Edits to a helical minibinder directed at an Alkalinema NYN domain

The starting design was a 69-residue minibinder modelled with its second and third helices against an NYN domain-containing protein from an unclassified Alkalinema. All structures and binding outcomes here were computed, and none was checked by experiment.

Target sequence, possibly a single domain of the protein: MPRIKLVYVFLDVENIPSHPYAFRIRRFSRRFGKVHPDRLRAYAVNWRIREESQKMLQKASFLTKNVAPGENAVDNRIIRDCTTFSQQGRPQDVYILVSGDGDYVEMVEMLHERDKYVVCLTSKAHAASKRLLQCVDEHYFLEDLYSSN

Starting binder: DEMERLREVLPRLALRVYRRGERALARGATPAEAARIVERLARFLKDFAKSPEERASLERLIRIYRRRS

Computed backbone of the complex, before any changes:
Amino acid sequence: MPRIKLVYVFLDVENIPSHPYAFRIRRFSRRFGKVHPDRLRAYAVNWRIREESQKMLQKASFLTKNVAPGENAVDNRIIRDCTTFSQQGRPQDVYILVSGDGDYVEMVEMLHERDKYVVCLTSKAHAASKRLLQCVDEHYFLEDLYSSN
Amino acid sequence: DEMERLREVLPRLALRVYRRGERALARGATPAEAARIVERLARFLKDFAKSPEERASLERLIRIYRRRS
Repeated sequence: MPRIKLVYVFLDVENIPSHPYAFRIRRFSRRFGKVHPDRLRAYAVNWRIREESQKMLQKASFLTKNVAPGENAVDNRIIRDCTTFSQQGRPQDVYILVSGDGDYVEMVEMLHERDKYVVCLTSKAHAASKRLLQCVDEHYFLEDLYSSN
Repeated sequence: DEMERLREVLPRLALRVYRRGERALARGATPAEAARIVERLARFLKDFAKSPEERASLERLIRIYRRRS
């Protein structure tokens, strides 16, 4: 019997302003397993300067996480949360990262050692680390989600 | 040599399995331990395979590591 795969979504909003794609990302995520608002997560240092982005994300059921300021603060917080979530759960749970930042390569390696499946979404408008895109299990561009072909 | 040629043409999921098996050996796993790691991971990744070629590549890696164990 196939097990239900839990899906976690991590939006690095400061790397890729993904809020216009929030509903598309949520729908896309359902193809991999069970999606739940507790596992739809968007990270930024200061939501007050991006209130409309916050509202769009919340409307799609994303938790908008405030991150304390600091160098690489959003990256570090996402890595910490992924580390915590992946200590539990089951093999084949799916981790979707929305960022092109090469700082996540070691996180992908850790998730792989814990038998997780890693999907990366990036934007054609932003540069992405070649190392990151080569190490994830699947990669898609946000602009290509929900094509009306 | 077989492994080197295979690595250059492996689908992405099979490449993940190959890298895990080789990393286990580099960290001191015995060939038998590496074969078990490879088989477990290949079986899990079959659930995500999108083509017969991906599935065939995963099965081939299982056999290669078993022969070496």

Helix 2 of the binder presented a row of arginines. R12 hydrogen-bonded to the target backbone at L133, Q134 and V136, while R16 formed a salt bridge with target D137, R20 with D115, and R23 and R27 with E113. On helix 3, R40 also paired with D115 and F44 lay against target Q92. Binder L13, L45 and F48 gathered around target Y117, and K50, in the loop after helix 3, paired with target E138. Each design was compared with the parent sequence, meaning the best found up to that point.

The F44Q and D47Q substitutions together reduced predicted affinity. Binder F44 had rested on target Q92 and hydrogen-bonded to it through its own backbone, whereas D47 had no stable contact. The variant could not be placed reliably, and neither edit could be blamed alone.

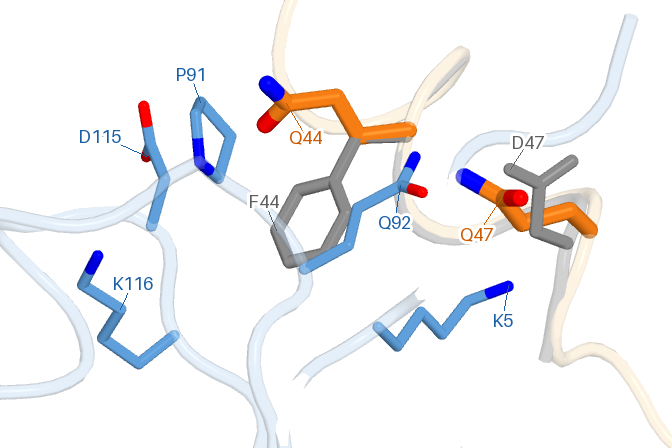
F44Q and D47Q near target P91, Q92 and D115, overlaid on the parent pose, with old side chains gray, new ones orange and target residues blue. Only one of the repeated predictions is pictured each time, with dashes for its possible hydrogen bonds; the discussion ignores those that don't recur across predictions.

With R12F and K50E, the binder was predicted to grip the target worse, and its pose was uncertain. Phenylalanine cannot donate the hydrogen bonds that R12 made to the target backbone, and glutamate at 50 would face the like charge of target E138. Either could have outweighed any relief of repulsion between K50 and target R31.

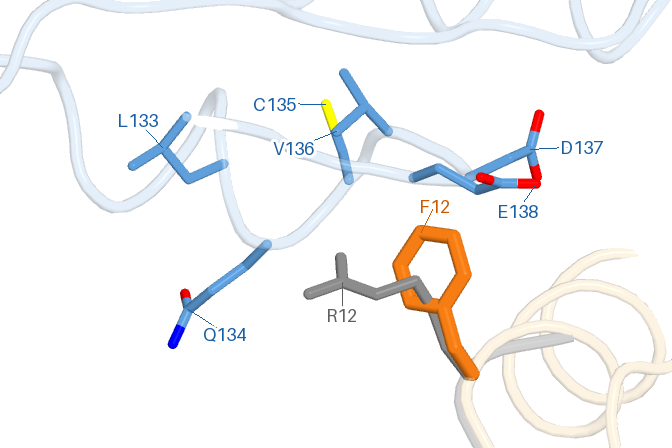
R12F beside target L133, Q134, V136 and D137, overlaid on the parent pose.

R16M with K50E seemed to diminish computed affinity, leaving no dependable pose. Binder R16 had lain against target H112, hydrogen-bonded to the K116 backbone and paired with D137. Methionine offers a long side chain without that polar chemistry, although the charge reversal at 50 again confounded the result.

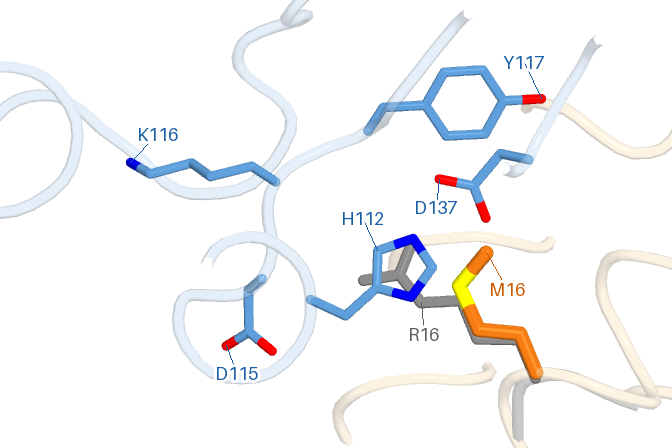
R16M among target H112, K116 and D137, overlaid on the parent pose.

In the F48Y variant, the modelled interaction was strengthened. Binder F48 had nestled among target K5, Q92, V94 and Y117. Tyrosine kept the Y117 contact and hydrogen-bonded to K5, suggesting that this partly polar site could use a hydroxyl. Elsewhere, binder L13 left Y117 as F44 reached it, and K50 settled against E138 and lost its proximity to target R31. F48Y entered the parent sequence.

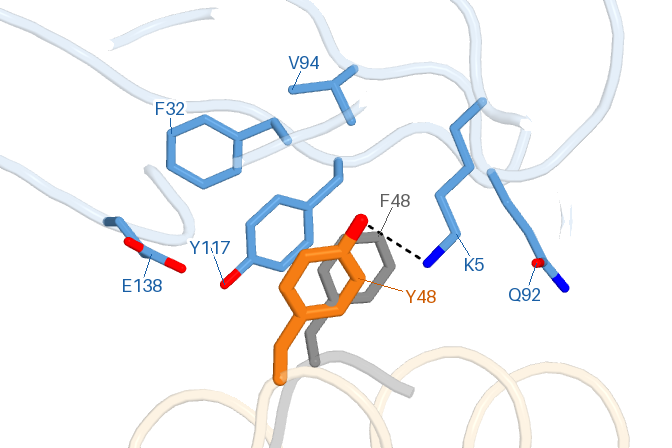
F48Y among target K5, Q92, V94 and Y117.

For L13V with R20Q, predicted binding was much lower, and no clear binding mode emerged. In this parent, binder L13 touched target D137, while R20 only grazed E113 and D115. A shorter side chain at 13 or the loss of positive charge near those acids may have been responsible.

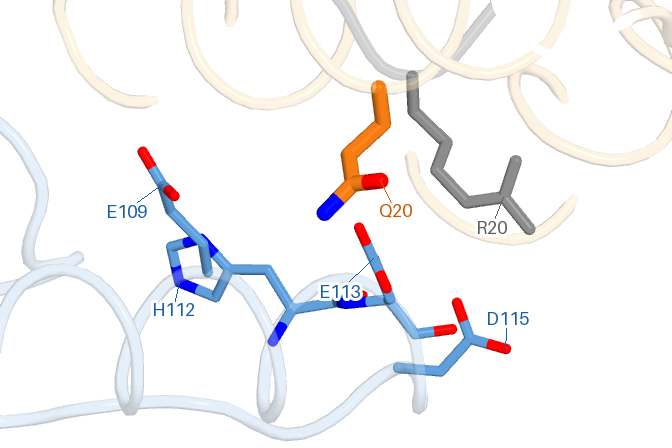
R20Q near target E113 and D115.

Predicted affinity after Y48I was greatly reduced, and the placement became unreliable. Isoleucine has neither the hydroxyl that bonded to target K5 nor the ring that met Y117. Since phenylalanine had supported a defined pose, the missing ring was the likelier cause.

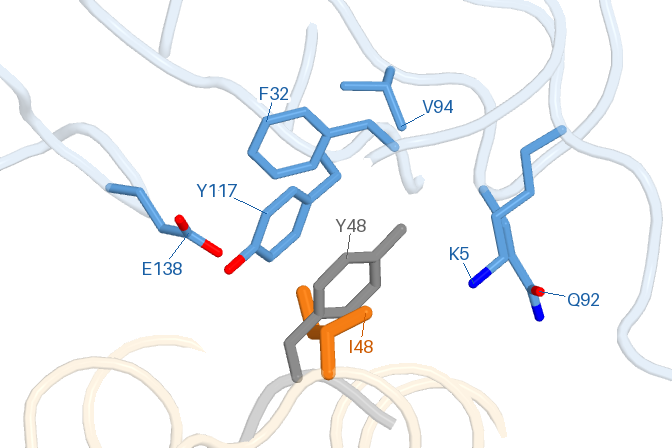
Y48I near target K5, V94 and Y117, overlaid on the parent pose.

The R20L and R27K substitutions sharply reduced predicted affinity. Binder R20 had been only marginally engaged, and lysine retains the charge with which R27 paired with target E113. The old contacts did not readily explain so large a loss, and no trustworthy new pose was available.

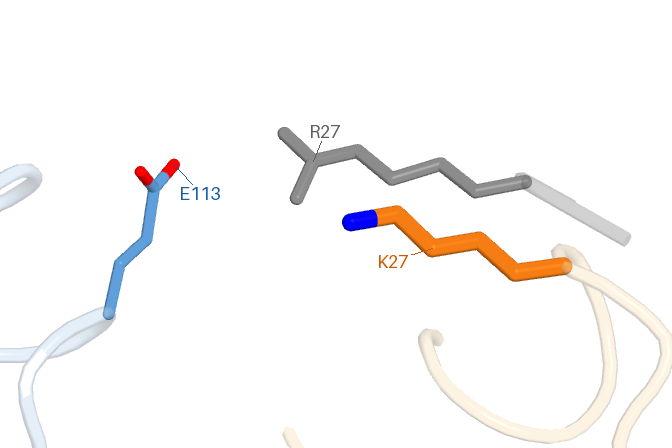
R27K beside target E113.

With L45R and K50Q, the binder was expected to grip far worse, and its position was unresolved. The edits put a charge where binder L45 had leaned on the ring of target Y117 and removed the charge that paired with E138. Both were plausible liabilities.

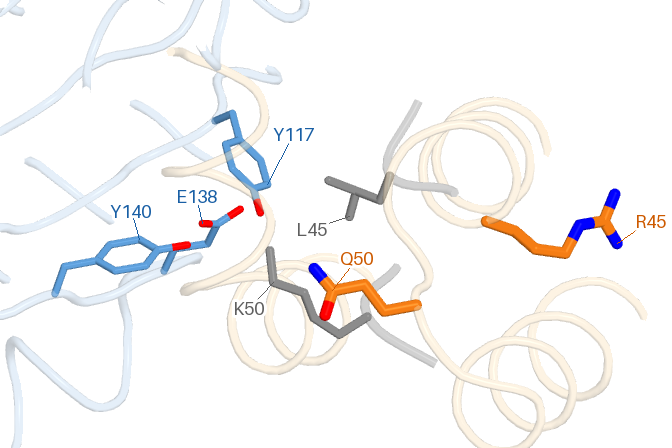
K50Q and L45R near target Y117, E138 and Y140, overlaid on the parent pose.

Y48V seemed to diminish computed affinity severely, again without a credible pose. Valine is smaller still than isoleucine and probably could not span the site between target K5 and Y117. Hydrophobicity alone appeared insufficient at binder position 48.

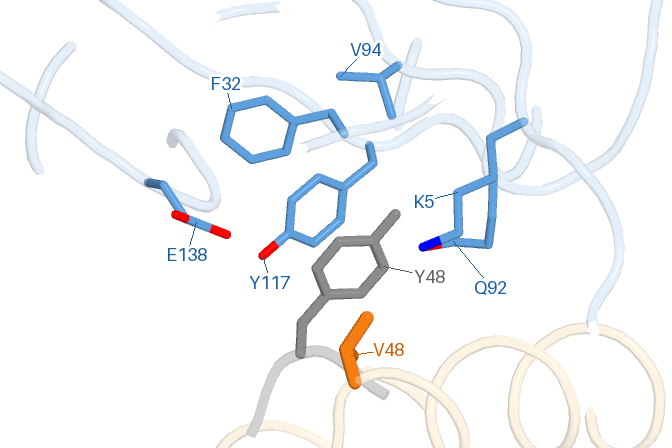
Y48V near target K5, V94 and Y117.

In the F44R variant, the modelled interaction was greatly weakened. Binder F44 had touched target Q92 and Y117. Arginine contacted P91 and Q92 and formed a salt bridge with D115, but it also approached the positive charge of target R3. Binder R12 lost its hydrogen bond to the Q134 backbone, although K50 gained one to Y140. Repulsion from R3, on an already arginine-rich binder, may have outweighed the gains.

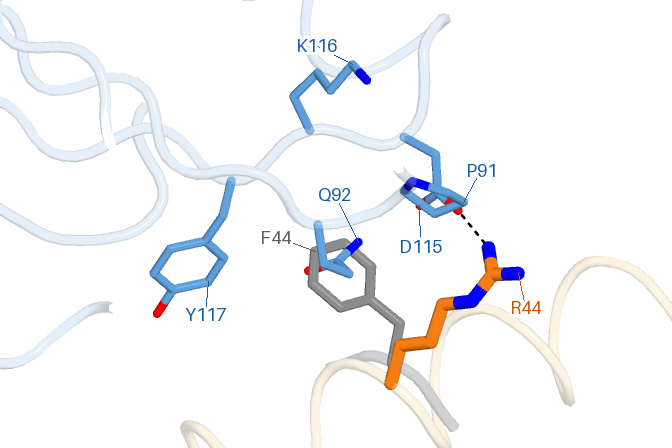
F44R beside target P91, Q92 and D115.

For L13V with F44R, predicted binding was far lower, with no well-defined complex. The edits altered binder residues that had met target D137 and the Q92 and Y117 patch, respectively. F44R had caused a large loss by itself, so this design revealed little about L13V.

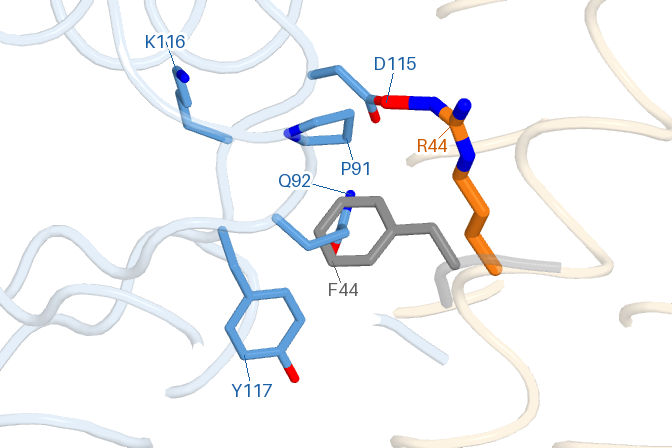
F44R near target Q92, D115 and Y117.

Predicted affinity after R23P was sharply reduced, and the pose was indeterminate. The edit removed a salt bridge to target E113 and placed proline, which lacks a backbone amide hydrogen, within binder helix 2. Distortion of the helix may have mattered more than the lost charge.

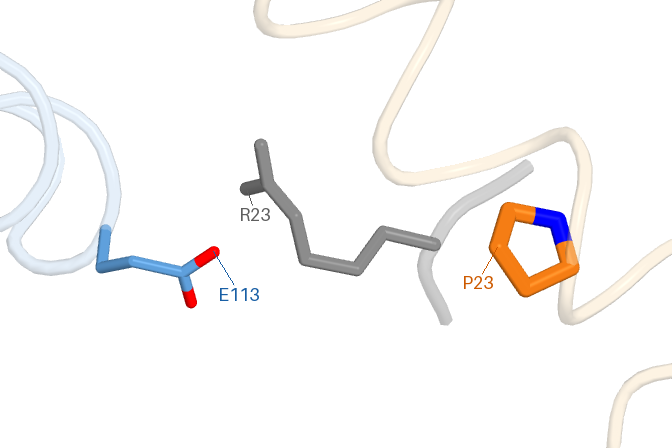
R23P beside target E113, overlaid on the parent pose.

The R16E and R23M substitutions greatly reduced predicted affinity and left the binder without a reliable placement. Glutamate at 16 would turn the salt bridge with target D137 into a repulsion, and methionine at 23 cannot pair with E113. The result was consistent with this acidic surface preferring a basic helix.

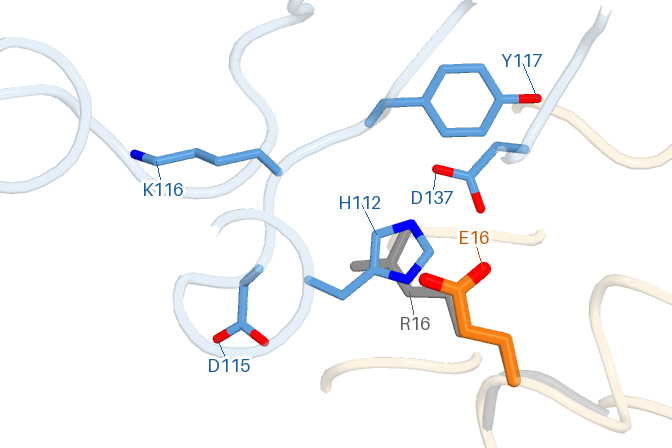
R16E near target H112, K116 and D137, overlaid on the parent pose.

With F44Q, the binder was predicted to grip the target better. Glutamine gave up the ring's contact with target Y117, but lay against P91 and Q92 and hydrogen-bonded to Q92. Binder R16 and L45 also engaged Q92, and L13 regained Y117, while Y48 lost its bond to K5. A neutral amide apparently suited this polar loop without bringing a charge toward target R3. F44Q was carried forward. Its earlier, unfavorable pairing with D47Q might have reflected that second edit or the phenylalanine then at 48.

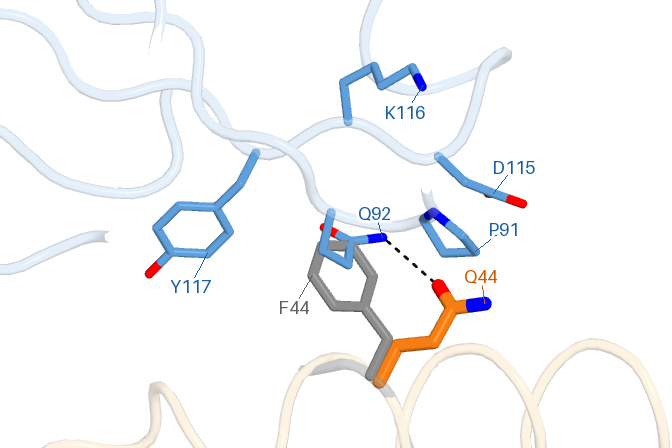
F44Q beside target P91, Q92 and Y117.

L45F seemed to diminish computed affinity markedly, and no pose could be trusted. Binder L45 had fitted against target Q92 and Y117. Phenylalanine is also hydrophobic, so its bulkier, more rigid shape was the probable difficulty.

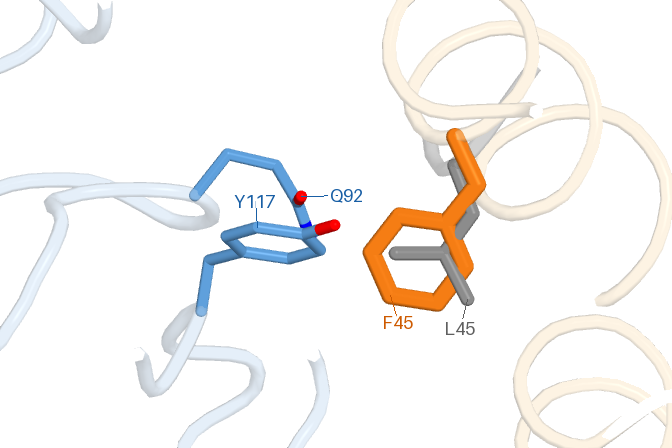
L45F beside target Q92 and Y117.

In the variant with L15Y and Y48F, the modelled interaction was strengthened. Binder position 15 made no lasting target contact before or after. Y48, by now hydrogen-bonded to the backbone of target Q92, gave way to the original phenylalanine, which fitted among K5, Q92, V94 and Y117. Binder R7 also reached target Q134, and R19 paired with E109. The hydroxyl was evidently dispensable in this background, but the gain could not be assigned to one edit. Both were retained.

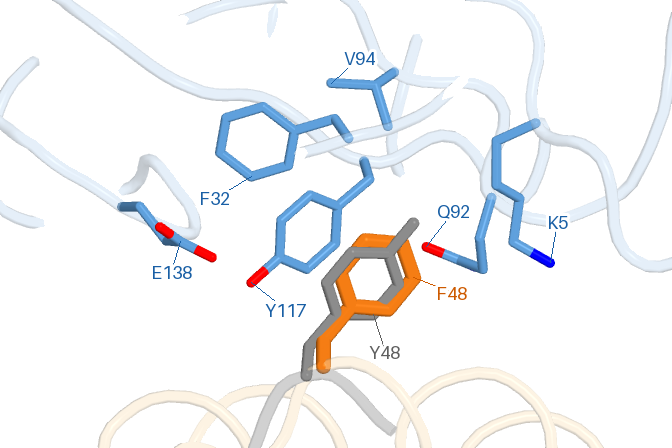
Y48F among target K5, Q92, V94 and Y117.

For K50N, predicted binding was much lower. Binder K50 had lain along target E138, formed a salt bridge with it and hydrogen-bonded to Y140. Asparagine made no persistent contact, and the bridge from binder R19 to target E109 also disappeared. This single edit suggested that the site needed lysine's reach, its charge or both.

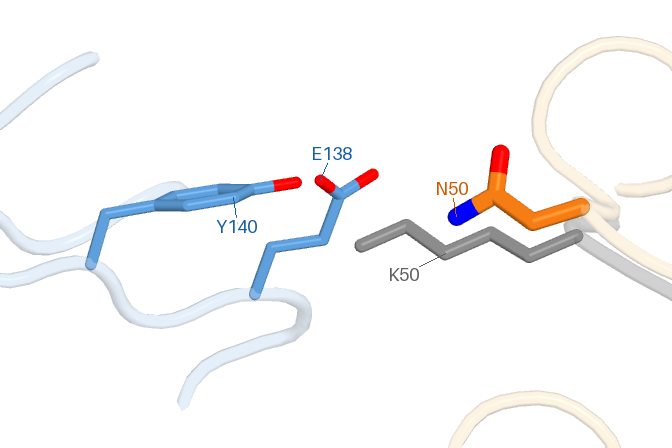
K50N beside target E138 and Y140.

Predicted affinity after R16I with R27F was greatly reduced, and the binding mode was uncertain. Binder R16 had linked target Q92, H112, K116 and D137, and R27 had paired with E113. Neither nonpolar replacement could reproduce the hydrogen bonds or salt bridges, though their separate costs remained unknown.

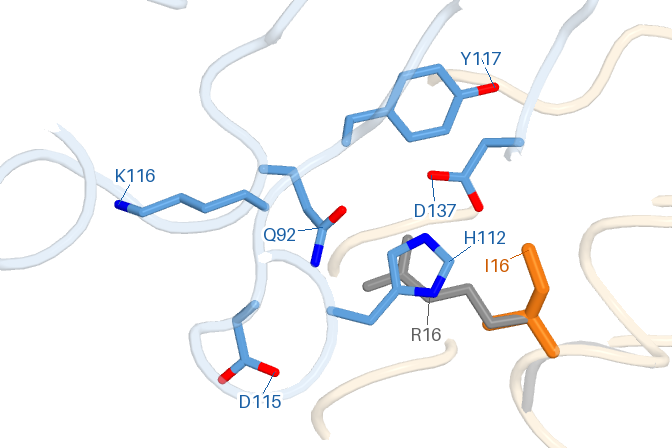
R16I among target Q92, H112, K116 and D137, overlaid on the parent pose.

The best design overall differed from the start by L15Y and F44Q, with position 48 returned to phenylalanine. Its predicted binding was far better than the starting design's, and its interface was modelled with confidence.

Final binder: DEMERLREVLPRLAYRVYRRGERALARGATPAEAARIVERLARQLKDFAKSPEERASLERLIRIYRRRS

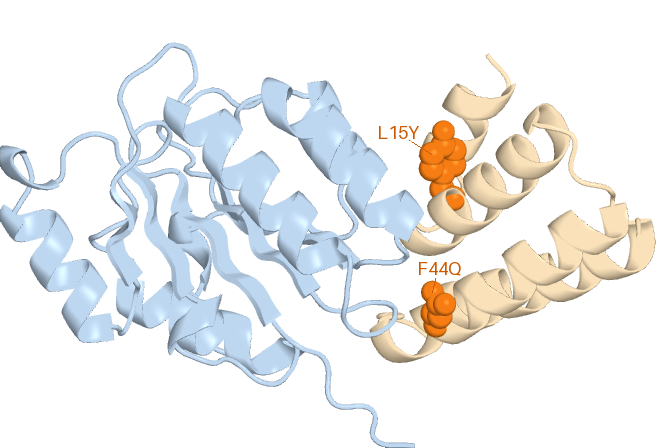
The final complex, with the target pale blue, the binder pale orange and side chains that differ from the start as orange spheres.

For this target, the predictions favored a basic helix beside a compact hydrophobic patch. Binder R7 and R12 bonded to the target backbone around Q134, R16 bridged Q92, K116 and D137, and R19, R20 and R27 paired with E109, D115 and E113, respectively. Designs that replaced helix 2 arginines all fared worse, although most carried a second edit. Around target Y117, the predictions favored leucine at 45 and an aromatic ring at 48, with L13 retained alongside. They preferred neutral glutamine at 44, facing target Q92, and lysine at 50, facing E138 and Y140. They disfavored branched aliphatic residues at 48, phenylalanine at 45, arginine at 44, a short neutral side chain at 50 and proline at 23 in helix 2.